The starting design was a 73-residue, three-helix minibinder directed at an ATPase from Chitinophagaceae, possibly a single domain of that protein. All structures and binding outcomes here came from a structure prediction model, and none was measured experimentally.

Target: MKHNTQLKIALGVASVHTETSMWRYKAPKGEQGTQIDLLIDRQDLCINICEMKFSIDEFVISKSYATELENKLKVFRSNTGTRKTIFLTMVTTYGVKSIKNYPGLIQQEVKMDALFK

Starting design: QKLEFSFDVDPDSPEGQEAFRLFILMILDNPDFLERFRELRRALRNESRATLFLRFFQRNEEDFAEFFERFVQ

Co-folded model of the target and the binder:
């Protein structure tokens, strides 16, 4: 990713040195693999793990999706061994409905409009 | 040959979610795409964000297909 300036501004890390990539874990047969849509590795000892979801309204996080996100974080930590602070970040069309109900899971959000200022 | 993008994408489908993901990644990857989206938004300023995304996808089908080929799992 060459041009992530708008995302970094929206996240408040425009002045932080970052490297961006995607991350994929291929699980053993019979288990679901996982993928991180966008990973922002920051030199301030933090990582933003970005999940992108489309919705015609505010995005609703179902119980099953919350469990999926928790598993994704667990797999990421165990496979990378990272000790950096992880900020799970939702990138959505209109925002996440009742995002304050997920403070232990979702640390940041970016609405689509923020990327096009 | 798992994903062939149709420009008649249902946004509530898994294909629609994949299209949105790739749309965001395209915009973040290339300032040309970002500027094309800004131009479309100005031209269609009363359209919903969902409609703008779908229209952008439709209007840039060759570039989107090309990016998807590089991004395919």
């Amino acid at each position: 990713m060459k041009h992530n300036t708008q995302l970094k501004i929206a996240l408040g890390v425009a002045s932080v040195h970052t490297e961006t990539s995607m991350w994929r874990y291929k699980a053993p047969k019979g288990e679901q693999g996982t993928q991180i849509d966008l990973l922002i590795d920051r030199q301030d000892l933090c990582i933003n793990i970005c999940e992108m979801k489309f919705s015609i309204d505010e995005f609703v996080i179902s119980k099953s999706y919350a469990t999926e996100l928790e598993n994704k974080l667990k797999v990421f930590r165990s496979n990378t061994g990272t000790r950096k602070t992880i900020f799970l970040t939702m990138v959505t069309t209109y925002g996440v409905k009742s995002i304050k109900n997920y403070p232990g899971l979702i640390q940041q959000e970016v609405k689509m409009d923020a990327l096009f200022k | 040959q798992k994903l062939e993008f149709s420009f008649d994408v249902d946004p509530d489908s898994p294909e629609g979610q994949e299209a949105f993901r790739l749309f965001i990644l395209m915009i973040l990857d290339n300032p040309d795409f970002l500027e094309r989206f800004r131009e479309l938004r100005r031209a269609l300023r009363n359209e919903s964000r969902a409609t703008l995304f779908l229209r952008f996808f439709q209007r840039n089908e060759e570039d989107f297909a090309e990016f998807f080929e590089r991004f395919v799992q």

The binder's first helix laid Phe20, Phe23, Ile24, Leu25, Ile27 and Leu28 across a largely hydrophobic surface that included target Leu7, Met52, Phe54, Met112, Leu115 and Phe116. Its second helix gathered around target Phe116 and Lys117, and its third reached target Phe54 and Tyr94. Each design was compared with its parent, the best design up to that point.

## Design 1

Mutating leucine 25 to phenylalanine and phenylalanine 53 to leucine left predicted binding about the same. In helix 1, the new ring kept target Met1, Leu38 and Met52 and added Met22 and Asp37. In helix 3, Leu53 held target Phe54 and reached Met112. Both sites stayed hydrophobic, and the parent was retained.

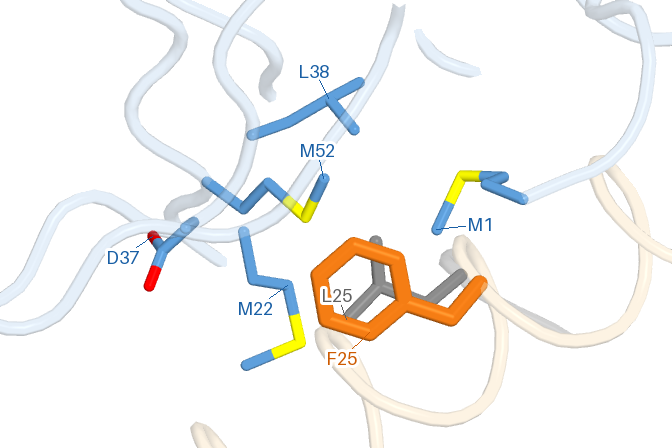
Leucine 25 to phenylalanine near target Met1, Leu38 and Met52, with the old side chain gray, the new one orange and target residues blue. Throughout, dashed lines are the polar contacts of just the one model drawn; some don't hold up in repeat predictions, and the text doesn't count them.

## Design 2

Serine 48 to isoleucine and alanine 50 to phenylalanine caused a large predicted loss, and the model could not place the binder reliably. Loop residue Ser48 had grazed target Tyr94, while Ala50 in helix 3 lay against target Phe54. Larger side chains may have crowded this corner.

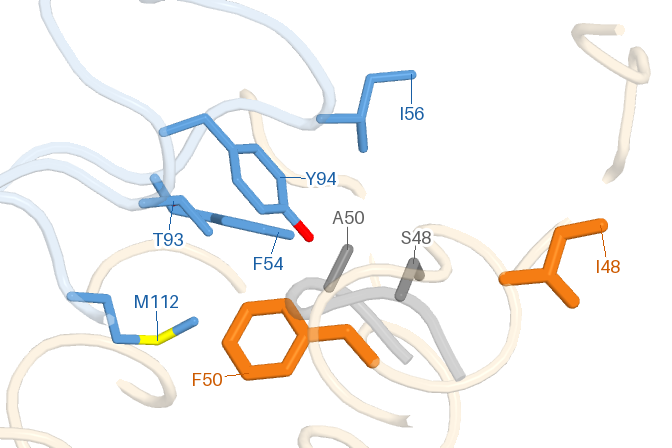
Alanine 50 to phenylalanine and serine 48 to isoleucine near target Phe54 and Tyr94.

## Design 3

With isoleucine 27 to arginine, serine 48 to leucine, arginine 49 to lysine and phenylalanine 71 to leucine, predicted affinity fell sharply. No dependable pose remained. A charge replacing Ile27 beside target Phe116 may have been costly, but the parent's contacts with target Tyr94, Asp113 and Met22 were also at stake.

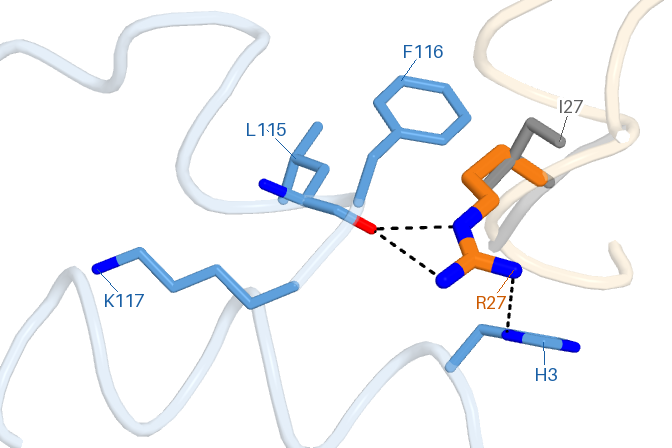
Isoleucine 27 to arginine near target Leu115 and Phe116.

## Design 4

Arginine 49 to aspartate, in helix 3, made predicted binding stronger. Arg49 had formed a salt bridge with target Asp113 and a backbone hydrogen bond to Tyr94, whereas Asp49 kept only the contact with Met112. Binder Ala50 now met target Tyr94, but the contacts did not readily explain why this charge reversal helped. This design became the parent.

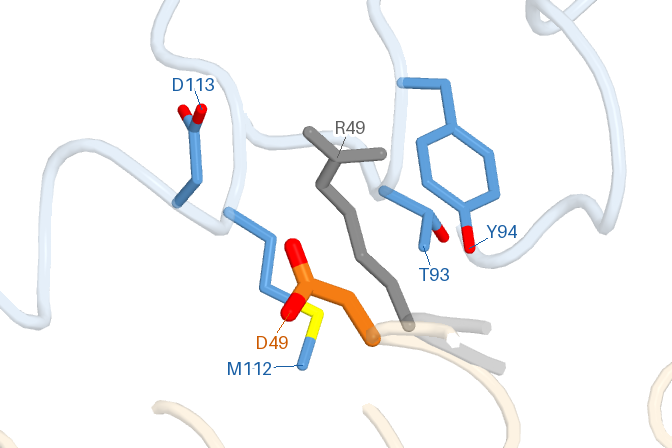
Arginine 49 to aspartate near target Tyr94, Met112 and Asp113.

## Design 5

Isoleucine 24 to methionine, isoleucine 27 to tyrosine, aspartate 29 to glutamate and phenylalanine 53 to aspartate made the binder far less likely to bind, by the model. Its placement became uncertain. Replacing the ring beside target Phe54 with a carboxylate was one plausible cause, and reshaping the helix 1 contacts with target Met52, Leu115 and Phe116 was another.

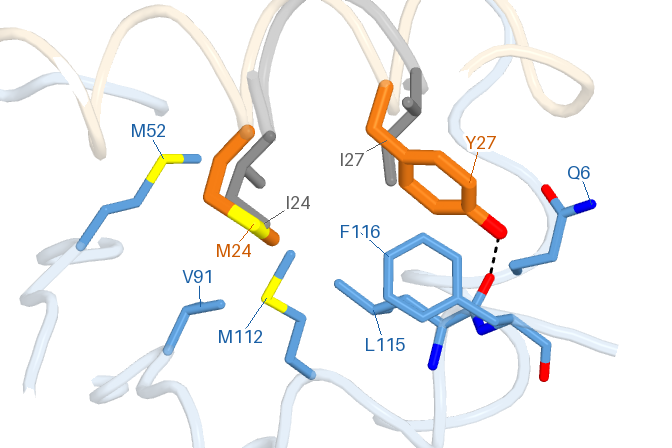
Isoleucine 24 to methionine and isoleucine 27 to tyrosine near target Met52, Leu115 and Phe116.

## Design 6

Predicted binding was weaker after glutamine 17 to lysine, phenylalanine 20 to tyrosine, arginine 21 to phenylalanine and aspartate 29 to serine, all in helix 1. The binder adopted a different pose. Lys17 paired with target Asp113, Tyr20 moved to His3 and Phe116, and Phe21 settled among Phe54, Met112 and Leu115. Gone were the Gln17 hydrogen bond to target Phe54 and the Arg21 salt bridge with target Asp37, which may have held the helix in register.

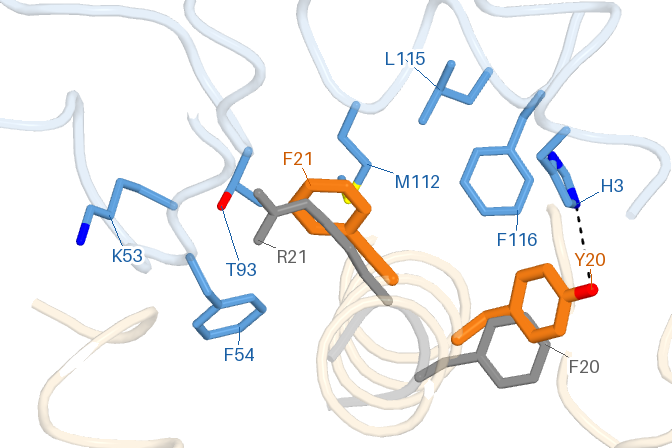
Arginine 21 to phenylalanine and phenylalanine 20 to tyrosine near target His3, Phe54 and Phe116, with the old binder overlaid on the new pose.

## Design 7

Arginine 21 to glutamine, leucine 25 to isoleucine, leucine 28 to aspartate and arginine 38 to tyrosine were predicted to destabilize the complex severely. The model found no convincing arrangement. The mutations removed the charge paired with target Asp37, put a carboxylate where Leu28 had met target Leu7, and replaced the helix 2 arginine bonded to the target's C-terminal backbone. Their effects could not be separated.

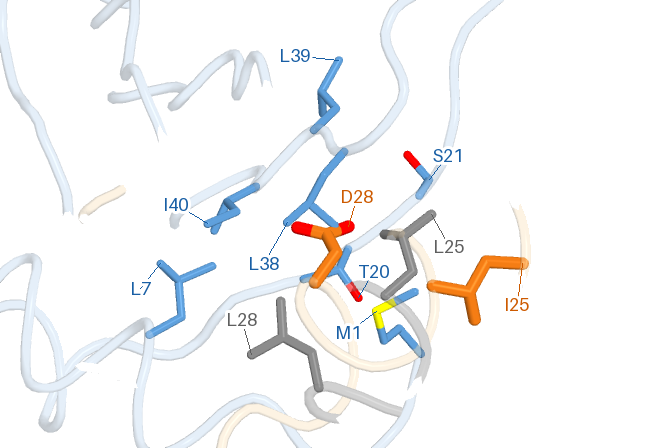
Leucine 28 to aspartate and leucine 25 to isoleucine near target Leu7 and Leu38, with the variant overlaid on the parent's pose.

## Design 8

Phenylalanine 71 to asparagine and valine 72 to leucine, near the binder's C-terminus, gave a predicted gain. Asn71 only brushed target Met22, which the ring had rested against, and position 72 made no lasting contact before or after. Binder Arg38 newly leaned on target Phe116, although the local contacts offered no clear explanation. Both mutations were carried forward.

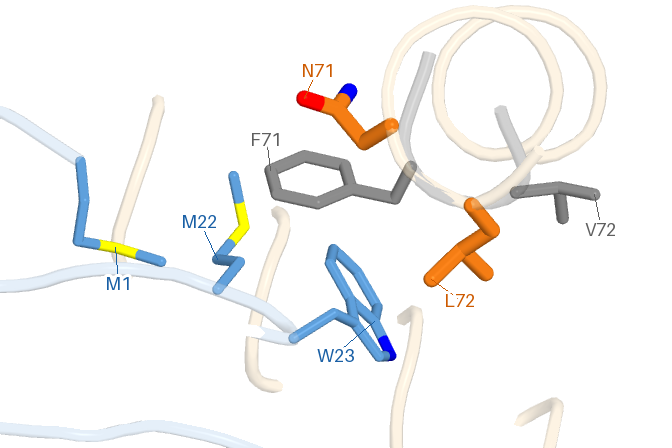
Phenylalanine 71 to asparagine and valine 72 to leucine near target Met1, Met22 and Trp23.

## Design 9

Phenylalanine 53 to alanine lowered predicted affinity. The methyl group no longer reached target Phe54 and only skimmed Met112, while binder Arg41 lost a salt bridge with target Asp113. This single mutation suggested that position 53 needed bulk to cover Phe54.

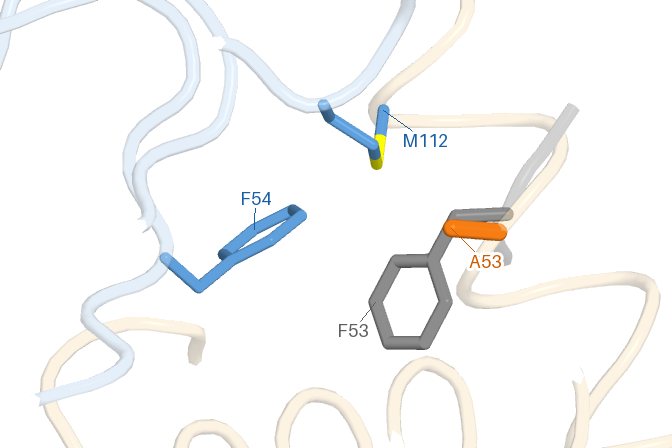
Phenylalanine 53 to alanine near target Phe54 and Met112.

## Design 10

Leucine 22 to asparagine, leucine 25 to valine, isoleucine 27 to threonine and phenylalanine 53 to tyrosine produced a predicted loss. Thr27 and Tyr53 still met target Phe116 and Phe54, respectively, and position 22 stayed outside the interface. The shorter Val25 lost target Met22 and Leu38, a possible cause, as was the loss of binder Arg38's contacts with target Phe116.

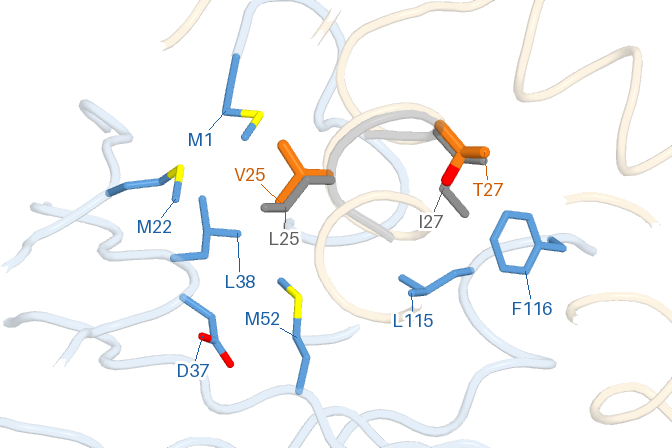
Leucine 25 to valine and isoleucine 27 to threonine near target Leu38, Met52 and Phe116.

## Design 11

Aspartate 32 to glutamate made no appreciable difference to predicted binding. This helix 2 position kept its charge and engaged the target in neither form. The parent stood.

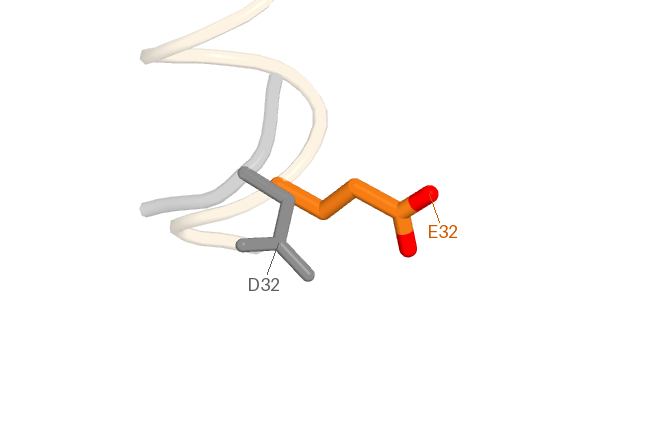
Aspartate 32 to glutamate, with no target residue near enough to show.

## Design 12

Glutamine 17 to aspartate, isoleucine 27 to tyrosine, aspartate 29 to lysine and arginine 41 to lysine made binding less likely, by the model. Asp17 gained a salt bridge with target Lys53, and Tyr27 a hydrogen bond to the target Leu115 backbone. However, Lys29 let go of target Met1, and Lys41 kept neither of the arginine's partners, Asp113 and Phe116. These losses may have outweighed the additions.

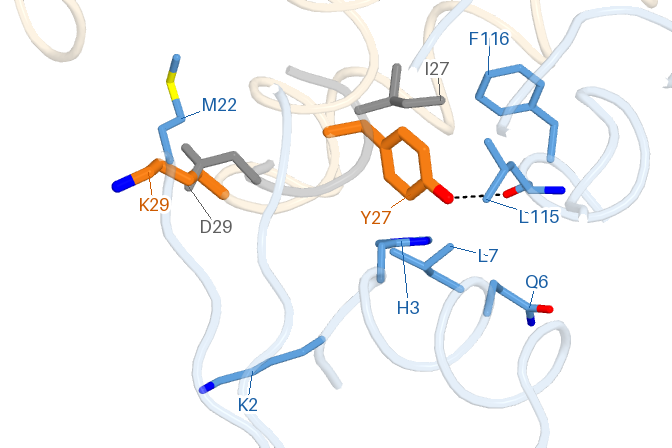
Isoleucine 27 to tyrosine and aspartate 29 to lysine near target His3, Leu115 and Phe116.

## Design 13

Leucine 25 to phenylalanine, this time alone, weakened predicted binding. The ring exchanged hydrophobic target Leu38 for charged Asp37, and neighboring binder Ile24 lost target Leu115. Leucine appeared to fit better here. The neutral result in design 1 had involved another parent and an accompanying mutation.

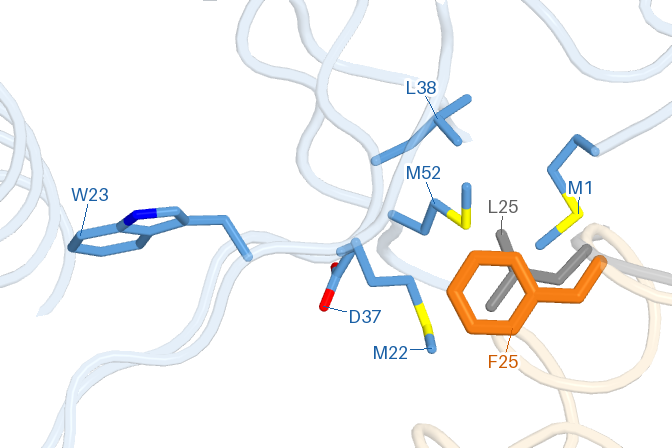
Leucine 25 to phenylalanine near target Asp37, Leu38 and Met52.

## Design 14

A large predicted loss followed isoleucine 27 to valine, proline 31 to valine, aspartate 49 to glutamate and phenylalanine 53 to aspartate. The binder could not be positioned with confidence. As in design 5, a carboxylate replaced the ring beside target Phe54. Changes next to target Phe116, His3 and Asp113 could also have contributed.

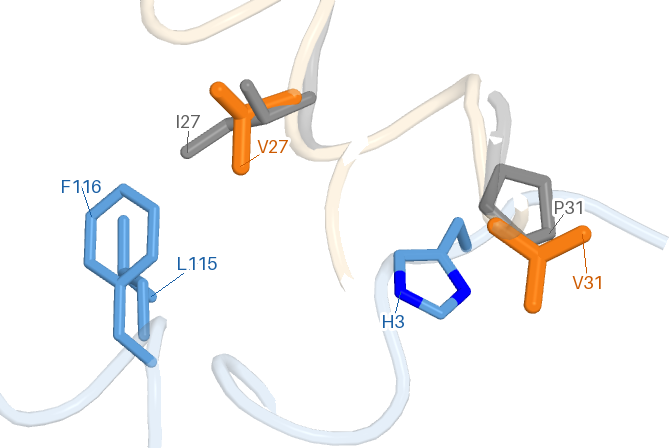
Isoleucine 27 to valine and proline 31 to valine near target His3 and Phe116.

## Design 15

Proline 11 to alanine, in the loop before helix 1, left predicted affinity essentially unchanged. Ala11 made fuller contact with target Phe54, but binder Arg38 and Asp49 no longer rested against target Phe116 and Tyr94, respectively. The mutation was not kept.

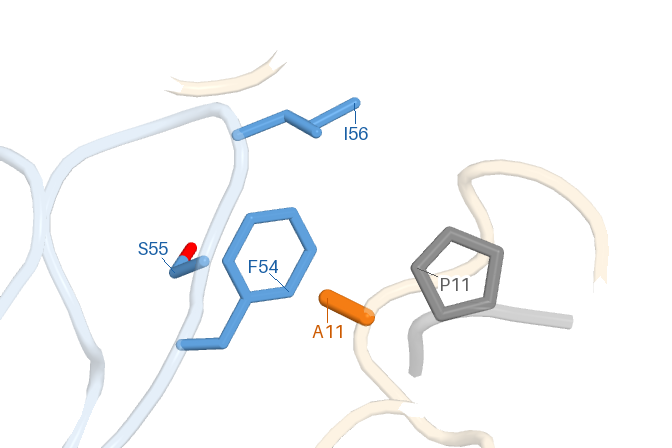
Proline 11 to alanine near target Phe54 and Ile56, with the old binder overlaid on the new pose.

## Design 16

Predicted binding was much weaker with glutamine 17 to leucine and aspartate 29 to methionine. No reliable pose emerged. Leucine could not reproduce the glutamine amide's hydrogen bond to the target Phe54 backbone, and methionine removed a charge beside target Met1. Either polar residue may have helped orient helix 1.

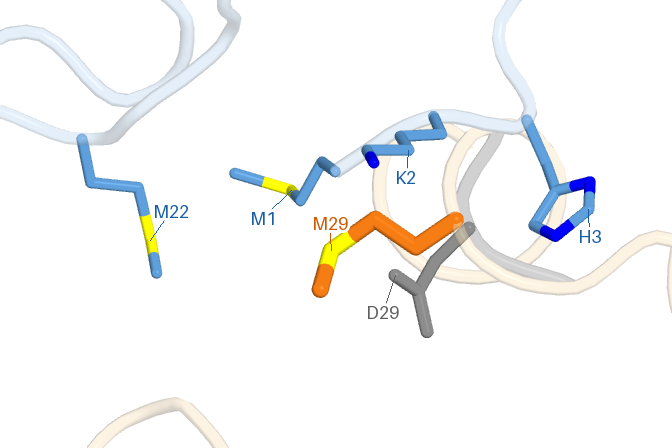
Aspartate 29 to methionine near target Met1, Lys2 and His3.

## Design 17

Leucine 34 to arginine, in helix 2, was predicted to stabilize the complex. Leu34 had touched only target Phe116. Arginine preserved that contact, reached Gln6 and hydrogen-bonded to the backbone of Leu115 and Lys117, although binder Arg38 gave up its own bond to Lys117. A long side chain with a donor-rich tip apparently suited the exposed backbone oxygens at the target's C-terminus. This design became the parent.

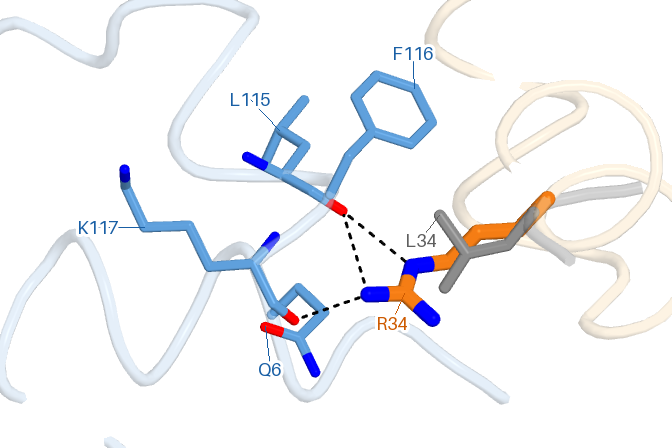
Leucine 34 to arginine near target Gln6, Leu115, Phe116 and Lys117.

## Design 18

On the new parent, proline 11 to alanine brought neither a predicted gain nor a loss. Both residues lay against target Phe54, suggesting that either small nonpolar side chain sufficed. Proline was retained.

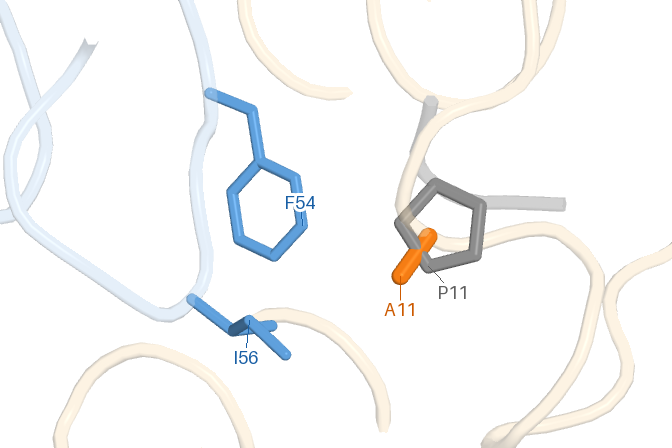
Proline 11 to alanine near target Phe54 and Ile56.

## Design 19

With isoleucine 27 to threonine, alanine 43 to arginine, asparagine 46 to glycine and leucine 54 to arginine, predicted affinity rose. Thr27 kept target Phe116 but lost Leu115, and Arg54 in helix 3 lay against target Phe54 as leucine had. Positions 43 and 46 remained off the interface. Binder Arg38 and Arg41 regained hydrogen bonds to the backbone of target Lys117 and Phe116, respectively, which may have helped. No single mutation could be credited, and all were kept.

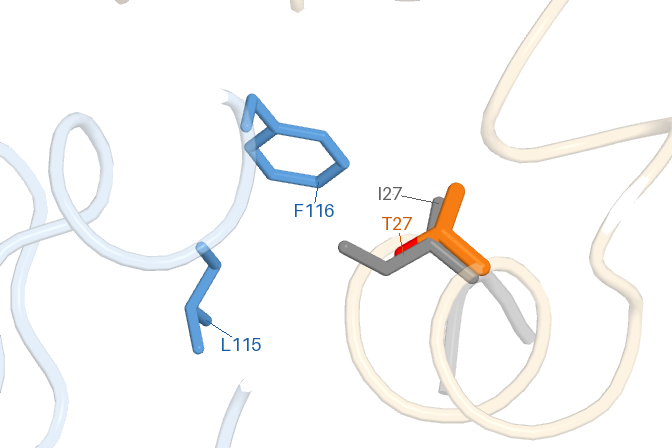
Isoleucine 27 to threonine near target Leu115 and Phe116.

## The final design and the target's preferences

Design 19 was the best overall, with a confidently modelled interface and far stronger predicted binding than the start. It combined the mutations of designs 4, 8, 17 and 19.

Final design: QKLEFSFDVDPDSPEGQEAFRLFILMTLDNPDFRERFRELRRRLRGESDATLFRRFFQRNEEDFAEFFERNLQ

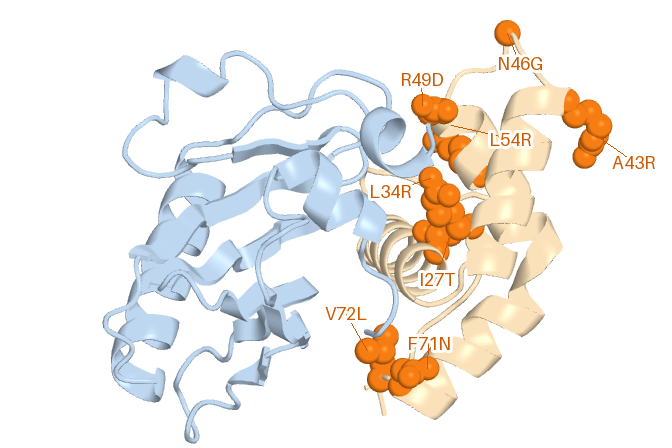
The final complex, with the target pale blue, the binder pale orange and side chains that differ from the start shown as orange spheres.

The predictions favored a hydrophobic center with polar anchors around it. Binder Phe20, Phe23, Ile24, Leu25, Leu28 and Phe37 covered target Leu7, Leu38, Met52, Phe54, Met112, Leu115 and Phe116, although most were never varied alone. Single mutations supported leucine over phenylalanine at position 25, and a bulky hydrophobic residue at 53 beside target Phe54.

At the target's C-terminus, the model favored arginine at binder position 34, alongside Arg38 and Arg41, to hydrogen-bond to the backbone. It preferred aspartate to arginine at 49, despite the nearby target Asp113. Binder Gln17, Arg21 and Asp29 supplied polar links to the target Phe54 backbone, Asp37 and the Lys2 backbone, respectively. Every design that replaced any of them lost predicted affinity, though always with several mutations at once.

On similarly combined evidence, the predictions argued against carboxylates at binder positions 28 and 53, arginine at 27, and added bulk at 48 and 50. Additional contacts alone did not ensure a predicted gain.